Redesigning a nanobody against a Campylobacter lipoprotein

The target is a putative periplasmic lipoprotein (DUF1425 domain) from Campylobacter.

Target sequence: MKKLAMFLICAMLFGCAGNSDIVLGDNGYNSNLVSLEAIDRDIVQGINHRFNDLGLLEFQVILKSNSEMDVAYKVIWLDESGFELRNSIDESYKVLRLNANRQISINKLAQDKRAKSFKIYLTTKGL

Starting nanobody: QVQLQESGGGLVQAGGSLRLSCAASRSIDGFNSMNWYRQPPGMQRELVATILKYGTAYYADSVKGRFTISRDRARNTVYLQMNSLKPEDTGVYYCNAQNDEASEVGEWQYWGQGTQVTVSS

Modelled complex:
């Protein structure tokens, strides 16, 4: 009865503890802020974000690859309730070249005070 | 690789006005923002005004209603009109631009050299 159910509960508890992030969100990879597709997570070196002194959200994603590659990225801005802001100007993917072993940063500033969070999507598919 | 050069600072009596200018060495259309910071004597630099990519402006509470940030895209210049100046507005004023594009770490923003504003009582 209980061994199978206990095993599943323990696996769920420990697996669900993946939300305990060790990440300090700036220690590279944070799945709440960064979505990766067909990209090694080690390429994301850090994420910094803050509200500036005038209340605008800004963030910085630092990337570094051991090899030369292209990456496409897209940013969405989210309001206080987690809905995407309409009129976002960062809706389409942009292509960025990563040179081997050089750090590059993506720096974005919200154009609207309603932005309270963000998510950045990184992918190599279609390149 | 963007040079920003401020001008228009000086000495002015309380209640007076000054207009600061910041000329950029290339087009300002691509920046996420252009900004004015100030550093009062003995204090940390603080952001006082920002103009965003599409023209929306925001101000620190201490300058709202008195300062206006604007730009002239044809001249690649950003302005700060400062009215009703107070002694507490004294400081070095810096122009700043934030790059829109991905860049080498450390090249995401540019600073001018600063211009002194002194407001006497």
């Amino acid at each position: 009865m209980k061994k199978l159910a206990m095993f599943l509960i323990c696996a769920m508890l420990f697996g669900c503890a993946g939300n305990s992030d060790i990440v300090l969100g700036d220690n590279g990879y944070n799945s709440n802020l960064v979505s990766l597709e067909a990209i090694d997570r080690d390429i994301v070196q850090g994420i910094n974000h803050r509200f500036n002194d005038l209340g605008l959200l800004e963030f910085q994603v630092i990337l570094k690859s051991n090899s030369e590659m292209d990456v496409a990225y897209k940013v969405i801005w989210l309001d206080e309730s987690g809905f995407e802001l309409r009129n976002s100007i960062d809706e389409s993917y942009k292509v960025l070249r990563l040179n081997a072993n050089r750090q590059i940063s993506i720096n974005k500033l919200a154009q609207d005070k309603r932005a309270k969070s963000f998510k950045i999507y990184l992918t190599t598919k279609g390149l | 690789q963007v040079q920003l050069q401020e001008s228009g600072g000086g000495l002015v009596q309380a209640g007076g006005s000054l207009r600061l200018s910041c000329a950029a060495s290339r087009s300002i259309d691509g920046f996420n923002s252009m900004n004015w910071y100030r550093q009062p004597p003995g204090m940390q630099r603080e952001l006082v005004a920002t103009i965003l990519k599409y023209g929306t402006a925001y101000y620190a509470d201490s300058v709202k209603g008195r300062f206006t940030i604007s730009r002239d895209r044809a001249r690649n210049t950003v302005y700060l009109q400062m009215n009703s100046l107070k002694p507490e507005d004294t400081g070095v004023y810096y122009c700043n631009a934030q790059n829109d594009e991905a860049s080498e770490v450390g090249e995401w923003q540019y600073w001018g050299q600063g211009t002194q504003v002194t407001v006497s009582s």

All structures and binding effects here are computed predictions that only experiments could confirm.

1. What does L52→S + Y54→V + E104→Y do to the starting nanobody, our first template? The variant scores below it. Serine gives up leucine's packing against target L56, valine trades target I89 for Q111, and tyrosine cannot keep glutamate's salt bridge to target R102. Any of these losses could contribute.

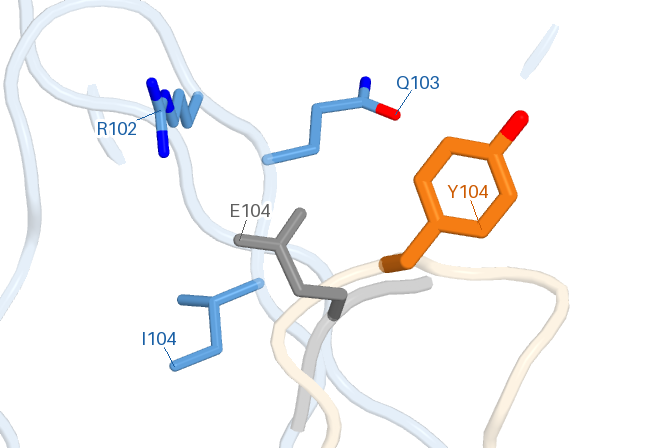
E104→Y beside target R102, Q103 and I104, with the old side chain gray, the new one orange and target residues blue. Here and below, any dashes link polar atoms that lie close in one sampled model; the text follows the consensus of the predictions, so the two can differ.

2. How does Y58→F + W108→Y fare? It underperforms in silico. Both new rings keep their predecessors' partners: target L54, L56 and K113 for position 58, and target N107 for 108. Binder Q98 loses its hydrogen bond to target E58, but contacts form elsewhere, leaving the cause unclear.

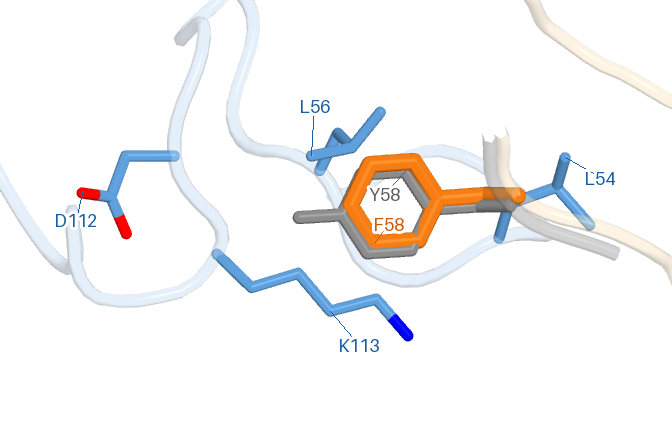
Y58→F with target L54, L56, D112 and K113.

3. What comes of N32→H + S103→Q? The variant scores about level with the template, which stays. Histidine exchanges a hydrogen bond to the target's N107 backbone for packing against its K108, while glutamine loses serine's hydrogen bonds to target S105. Gains and losses may cancel.

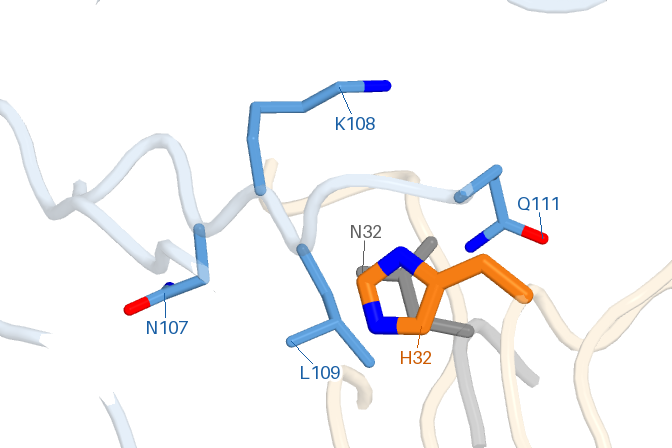
N32→H among target N107, K108, L109 and Q111.

4. Where does Y54→R + Y58→P + Y59→I + V105→T land? Predicted stability is essentially unchanged, so the template stands. Binder positions 54, 58 and 105 lose their packing against target I89, L56 and Q103, respectively, while 59 remains peripheral. A new salt bridge from binder D100 to target K94 may help compensate.

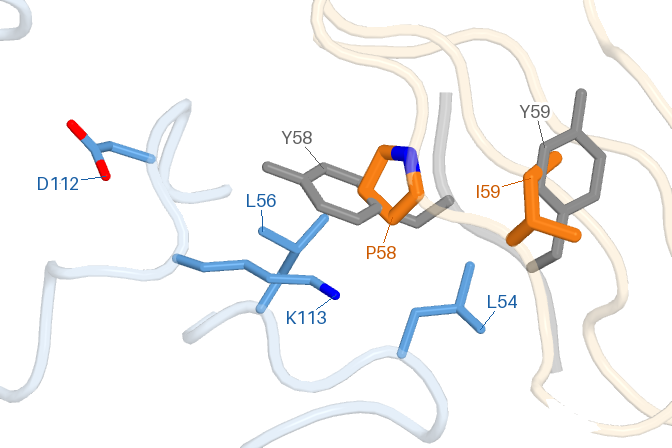
Y58→P + Y59→I near target L54, L56 and K113.

5. What is the effect of Q98→R + W108→Y? The pair is predicted to stabilize the complex and becomes the template. Where glutamine hydrogen-bonded to target E58, the longer, positive arginine forms a salt bridge, and it also bonds to the target's K108 backbone and rests against its L109. Tyrosine simply keeps tryptophan's contact with target N107. The contacts point toward arginine, although neither mutation is tested alone.

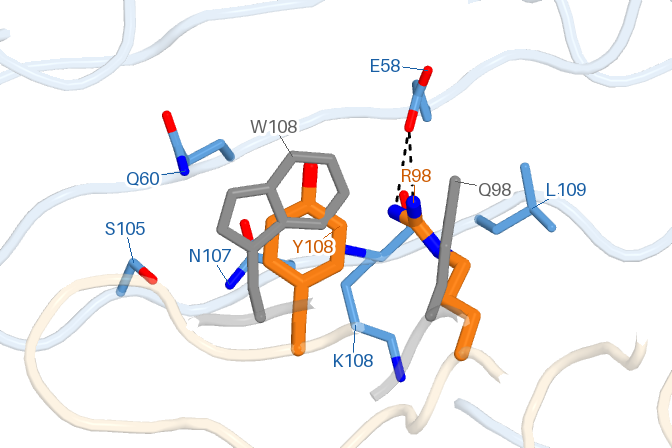
Q98→R + W108→Y facing target E58, N107, K108 and L109.

6. How does S103→L + Y108→R compare? It scores below the new template. Arginine still lies against target N107, but leucine loses serine's backbone-to-backbone hydrogen bond with target S105. A larger side chain at 103 may keep the binder's CDR3 loop from pairing with that strand.

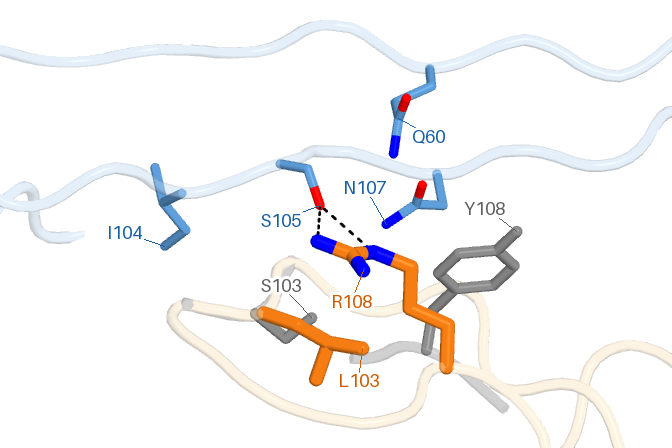
S103→L + Y108→R alongside target Q60, I104, S105 and N107.

7. What happens with S33→L + Y59→D + D100→S? The variant is predicted to destabilize the complex severely. Leucine gains contact with target L109 and aspartate finds no lasting partner, while serine forfeits the salt bridge to target K108. The whole binder shifts, bringing its R98 near the similarly positive target R50. Poorer charge pairing is a plausible cause.

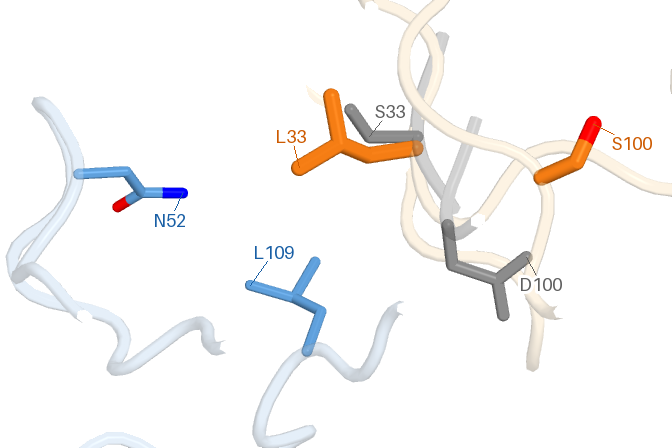
D100→S + S33→L near target N52 and L109, with the old binder overlaid on the new pose.

8. What does R98→Q + E104→D + Y108→W do? It underperforms in silico. Aspartate preserves the salt bridge to target R102, and tryptophan still meets target N107. Glutamine, however, only grazes target E58 and L109, which supports the idea that arginine's charge and reach matter at 98.

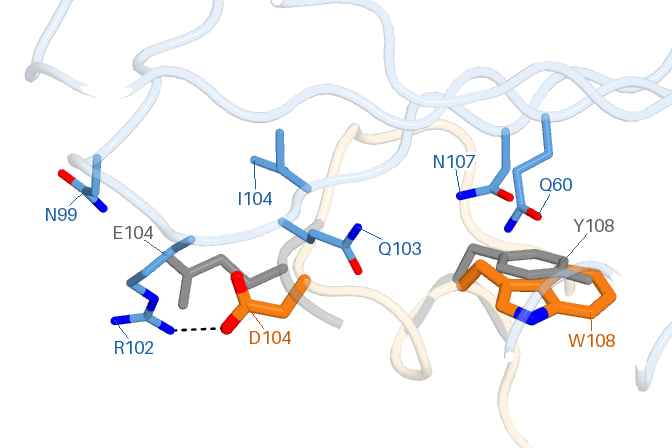
E104→D + Y108→W with target Q60, R102, Q103 and N107.

9. How does the complex respond to N32→L + S33→A + E101→D? The variant outperforms the template in silico and replaces it. Leucine keeps the backbone hydrogen bond to target Q111 and adds packing against target I89, K108 and L109, whose hydrocarbon portions suit a nonpolar neighbor. Positions 33 and 101 contribute little contact before or after, so leucine is the likeliest contributor, though it is not isolated.

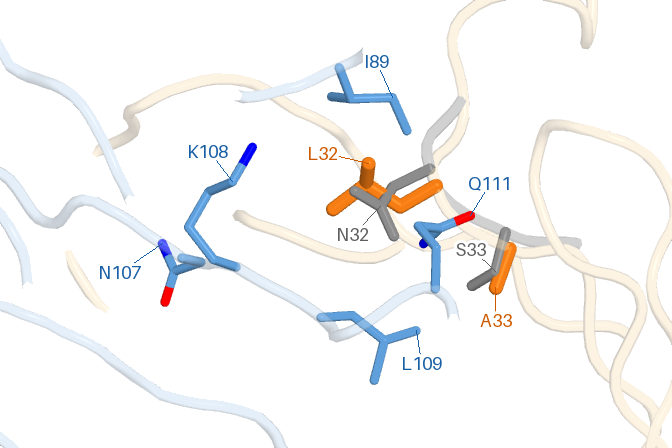
N32→L + S33→A beside target I89, K108, L109 and Q111.

10. Where does L52→T + Y58→F + A102→P end up? It roughly ties with the template and is not carried forward. Proline adds target Y73 to alanine's hydrophobic partners, and phenylalanine keeps tyrosine's contacts. The shorter threonine no longer reaches target L56, perhaps offsetting any gain.

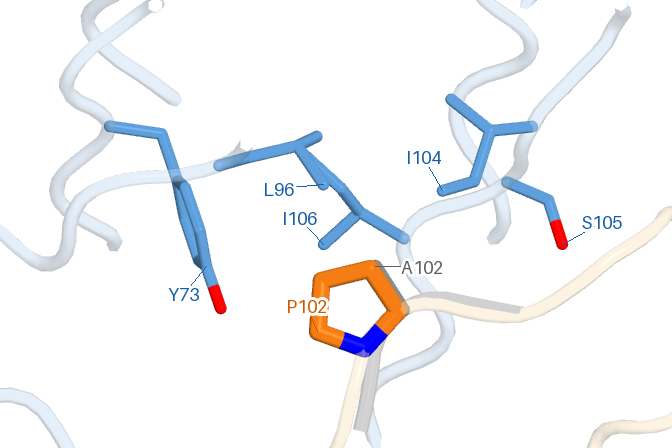
A102→P among target Y73, L96, I104 and I106.

11. What follows from T50→V + Y58→F? The variant scores below the template. Each mutation removes a hydroxyl, yet valine still touches target L54 and phenylalanine still meets target L54, L56 and K113. The contacts do not explain the drop.

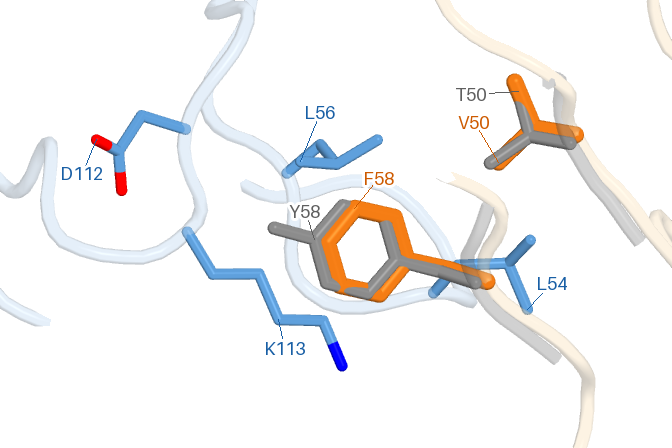
T50→V + Y58→F next to target L54, L56 and K113.

12. How does L52→F + Y108→L perform? It is predicted to destabilize the complex. Phenylalanine adds contact with target L109, and leucine retains target N107. However, binder L32 loses its packing with target I89 and K108 and its hydrogen bond to target Q111, suggesting that the larger ring disturbs a neighbor.

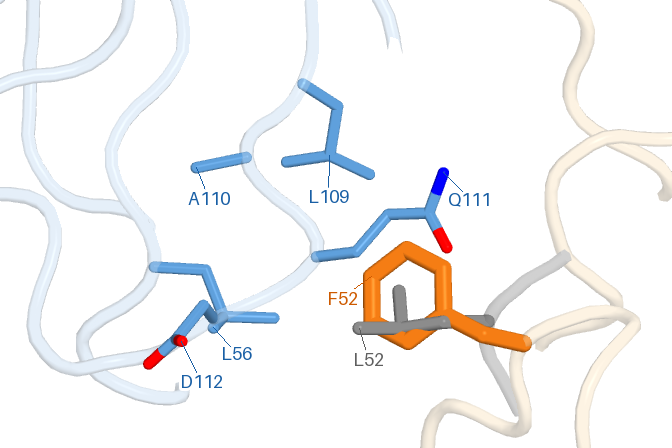
L52→F with target L56, L109, A110 and Q111.

13. What about L32→F + Y58→F? This pair underperforms in silico. Position 58 keeps its partners, but the ring at 32 loses leucine's contact with target L109, and binder D100 loses its salt bridge to target K94. Leucine may fit this patch better, though the change at 58 could also be responsible.

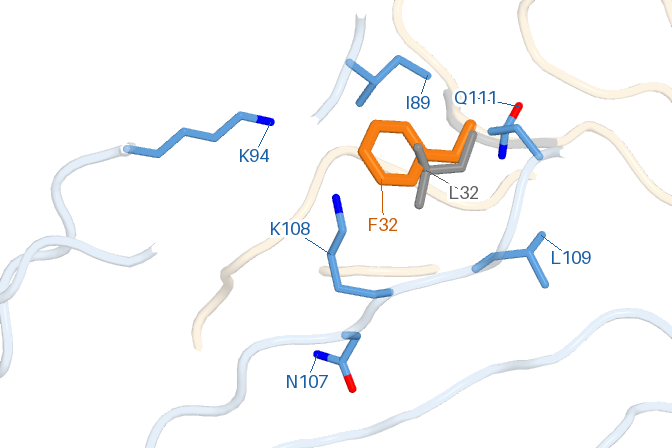
L32→F amid target I89, K94, K108 and L109.

14. What results from L32→E + L52→Y + Y58→F + A102→F? The variant scores far below the template. Glutamate gains a salt bridge to target K108 but surrenders leucine's packing and its hydrogen bond to target Q111. The rings rearrange their contacts: 52 adds target L109 and A110, 58 leaves target L54, and 102 swaps target I104 for Y73. The new contacts apparently cannot repay the losses.

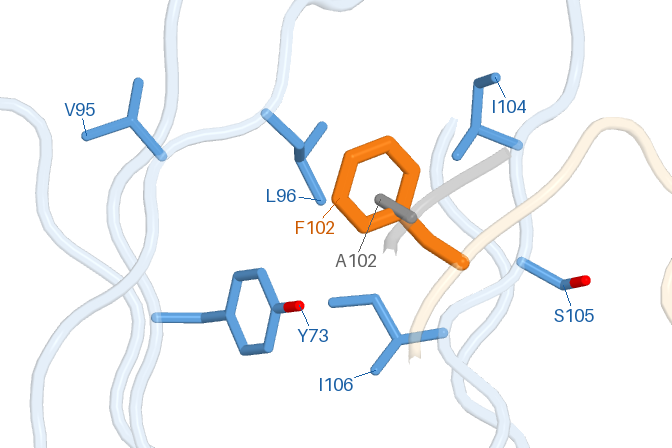
A102→F near target Y73, L96, I104 and I106.

15. How does L52→I + Y58→R + S103→T + V105→G fare? It underperforms by a wide margin in silico. Isoleucine loses target L56, and arginine places a positive charge beside target K113, where repulsion is likely. Threonine preserves backbone pairing with target S105 and glycine adds pairing with target Q103, so suspicion falls mainly on positions 52 and 58.

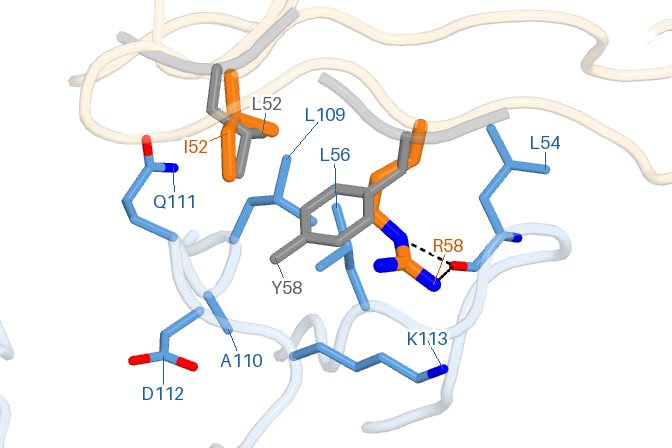
L52→I + Y58→R beside target L54, L56, Q111 and K113.

16. What does A102→N + S103→Q + E104→Y + Y108→S bring? The set is predicted to destabilize the complex. Polar asparagine loses alanine's snug contact with target L96, I104 and I106, and glutamine drops the hydrogen bonds to target S105. Tyrosine meets target R102 without a salt bridge, while serine still touches target N107. CDR3 seems to lose its hold in several places.

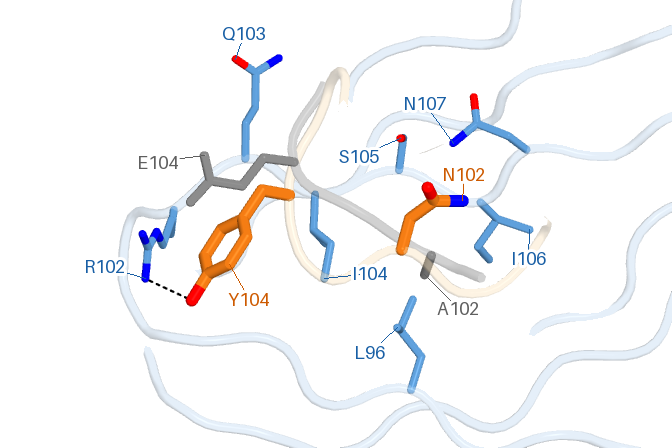
A102→N + E104→Y along target L96, R102, I104 and I106.

17. Where does K53→N + N99→R + S103→T + V105→P land? It scores above the template and takes its place. Asparagine and threonine keep their predecessors' contacts, and arginine remains at the fringe. Proline settles against target Q103, which valine only brushed. Proline and threonine might stiffen CDR3 in a useful shape, but some contacts vanish elsewhere and no single mutation can be credited.

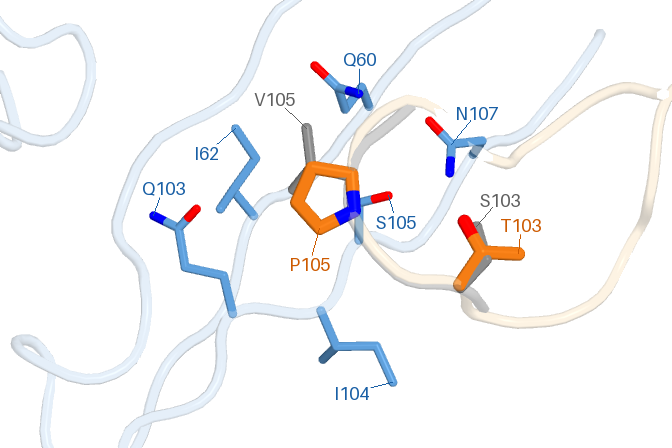
S103→T + V105→P facing target I62, Q103, I104 and S105.

The best design combines variants 5, 9 and 17. It scores far above the starting nanobody, and its interface is predicted with confidence.

Final nanobody: QVQLQESGGGLVQAGGSLRLSCAASRSIDGFLAMNWYRQPPGMQRELVATILNYGTAYYADSVKGRFTISRDRARNTVYLQMNSLKPEDTGVYYCNARRDDATEPGEYQYWGQGTQVTVSS

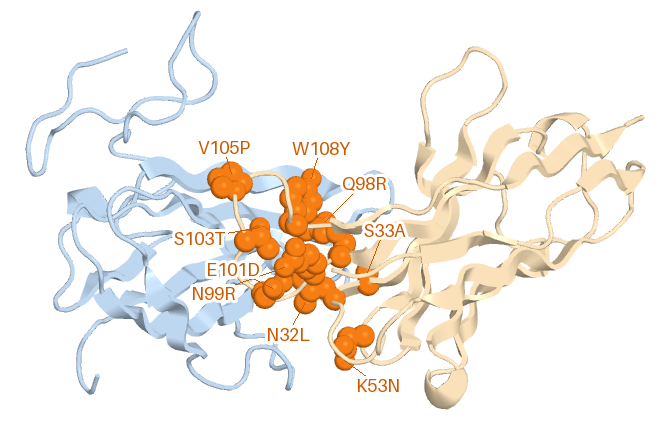
The final complex, with the target pale blue, the binder pale orange and side chains that differ from the start as orange spheres.

The predictions favor a binder that matches this target's charges. Binder R98 pairs with target E58, binder D100 with target K94 and K108, and an acidic residue at binder 104 with target R102.

They also favor nonpolar side chains of moderate size: leucine at binder 32 against target I89, K108 and L109, leucine at 52 against target L56, and a compact residue at 102 against target L96 and I104. Tyrosine remains the best-supported choice at binder 58, beside target L54, L56 and K113, and an aromatic ring at 108, beside target N107. Backbone hydrogen bonds complete the interface, with binder 32 and 53 holding target Q111, and serine or threonine at 103 pairing with target S105.

The modelled results argue against removing those salt bridges, placing a positive charge near target K113, putting phenylalanine or tyrosine into the patches served by binder 32 and 52, or using longer side chains at 103. Because every variant combines mutations, each of these preferences remains an inference.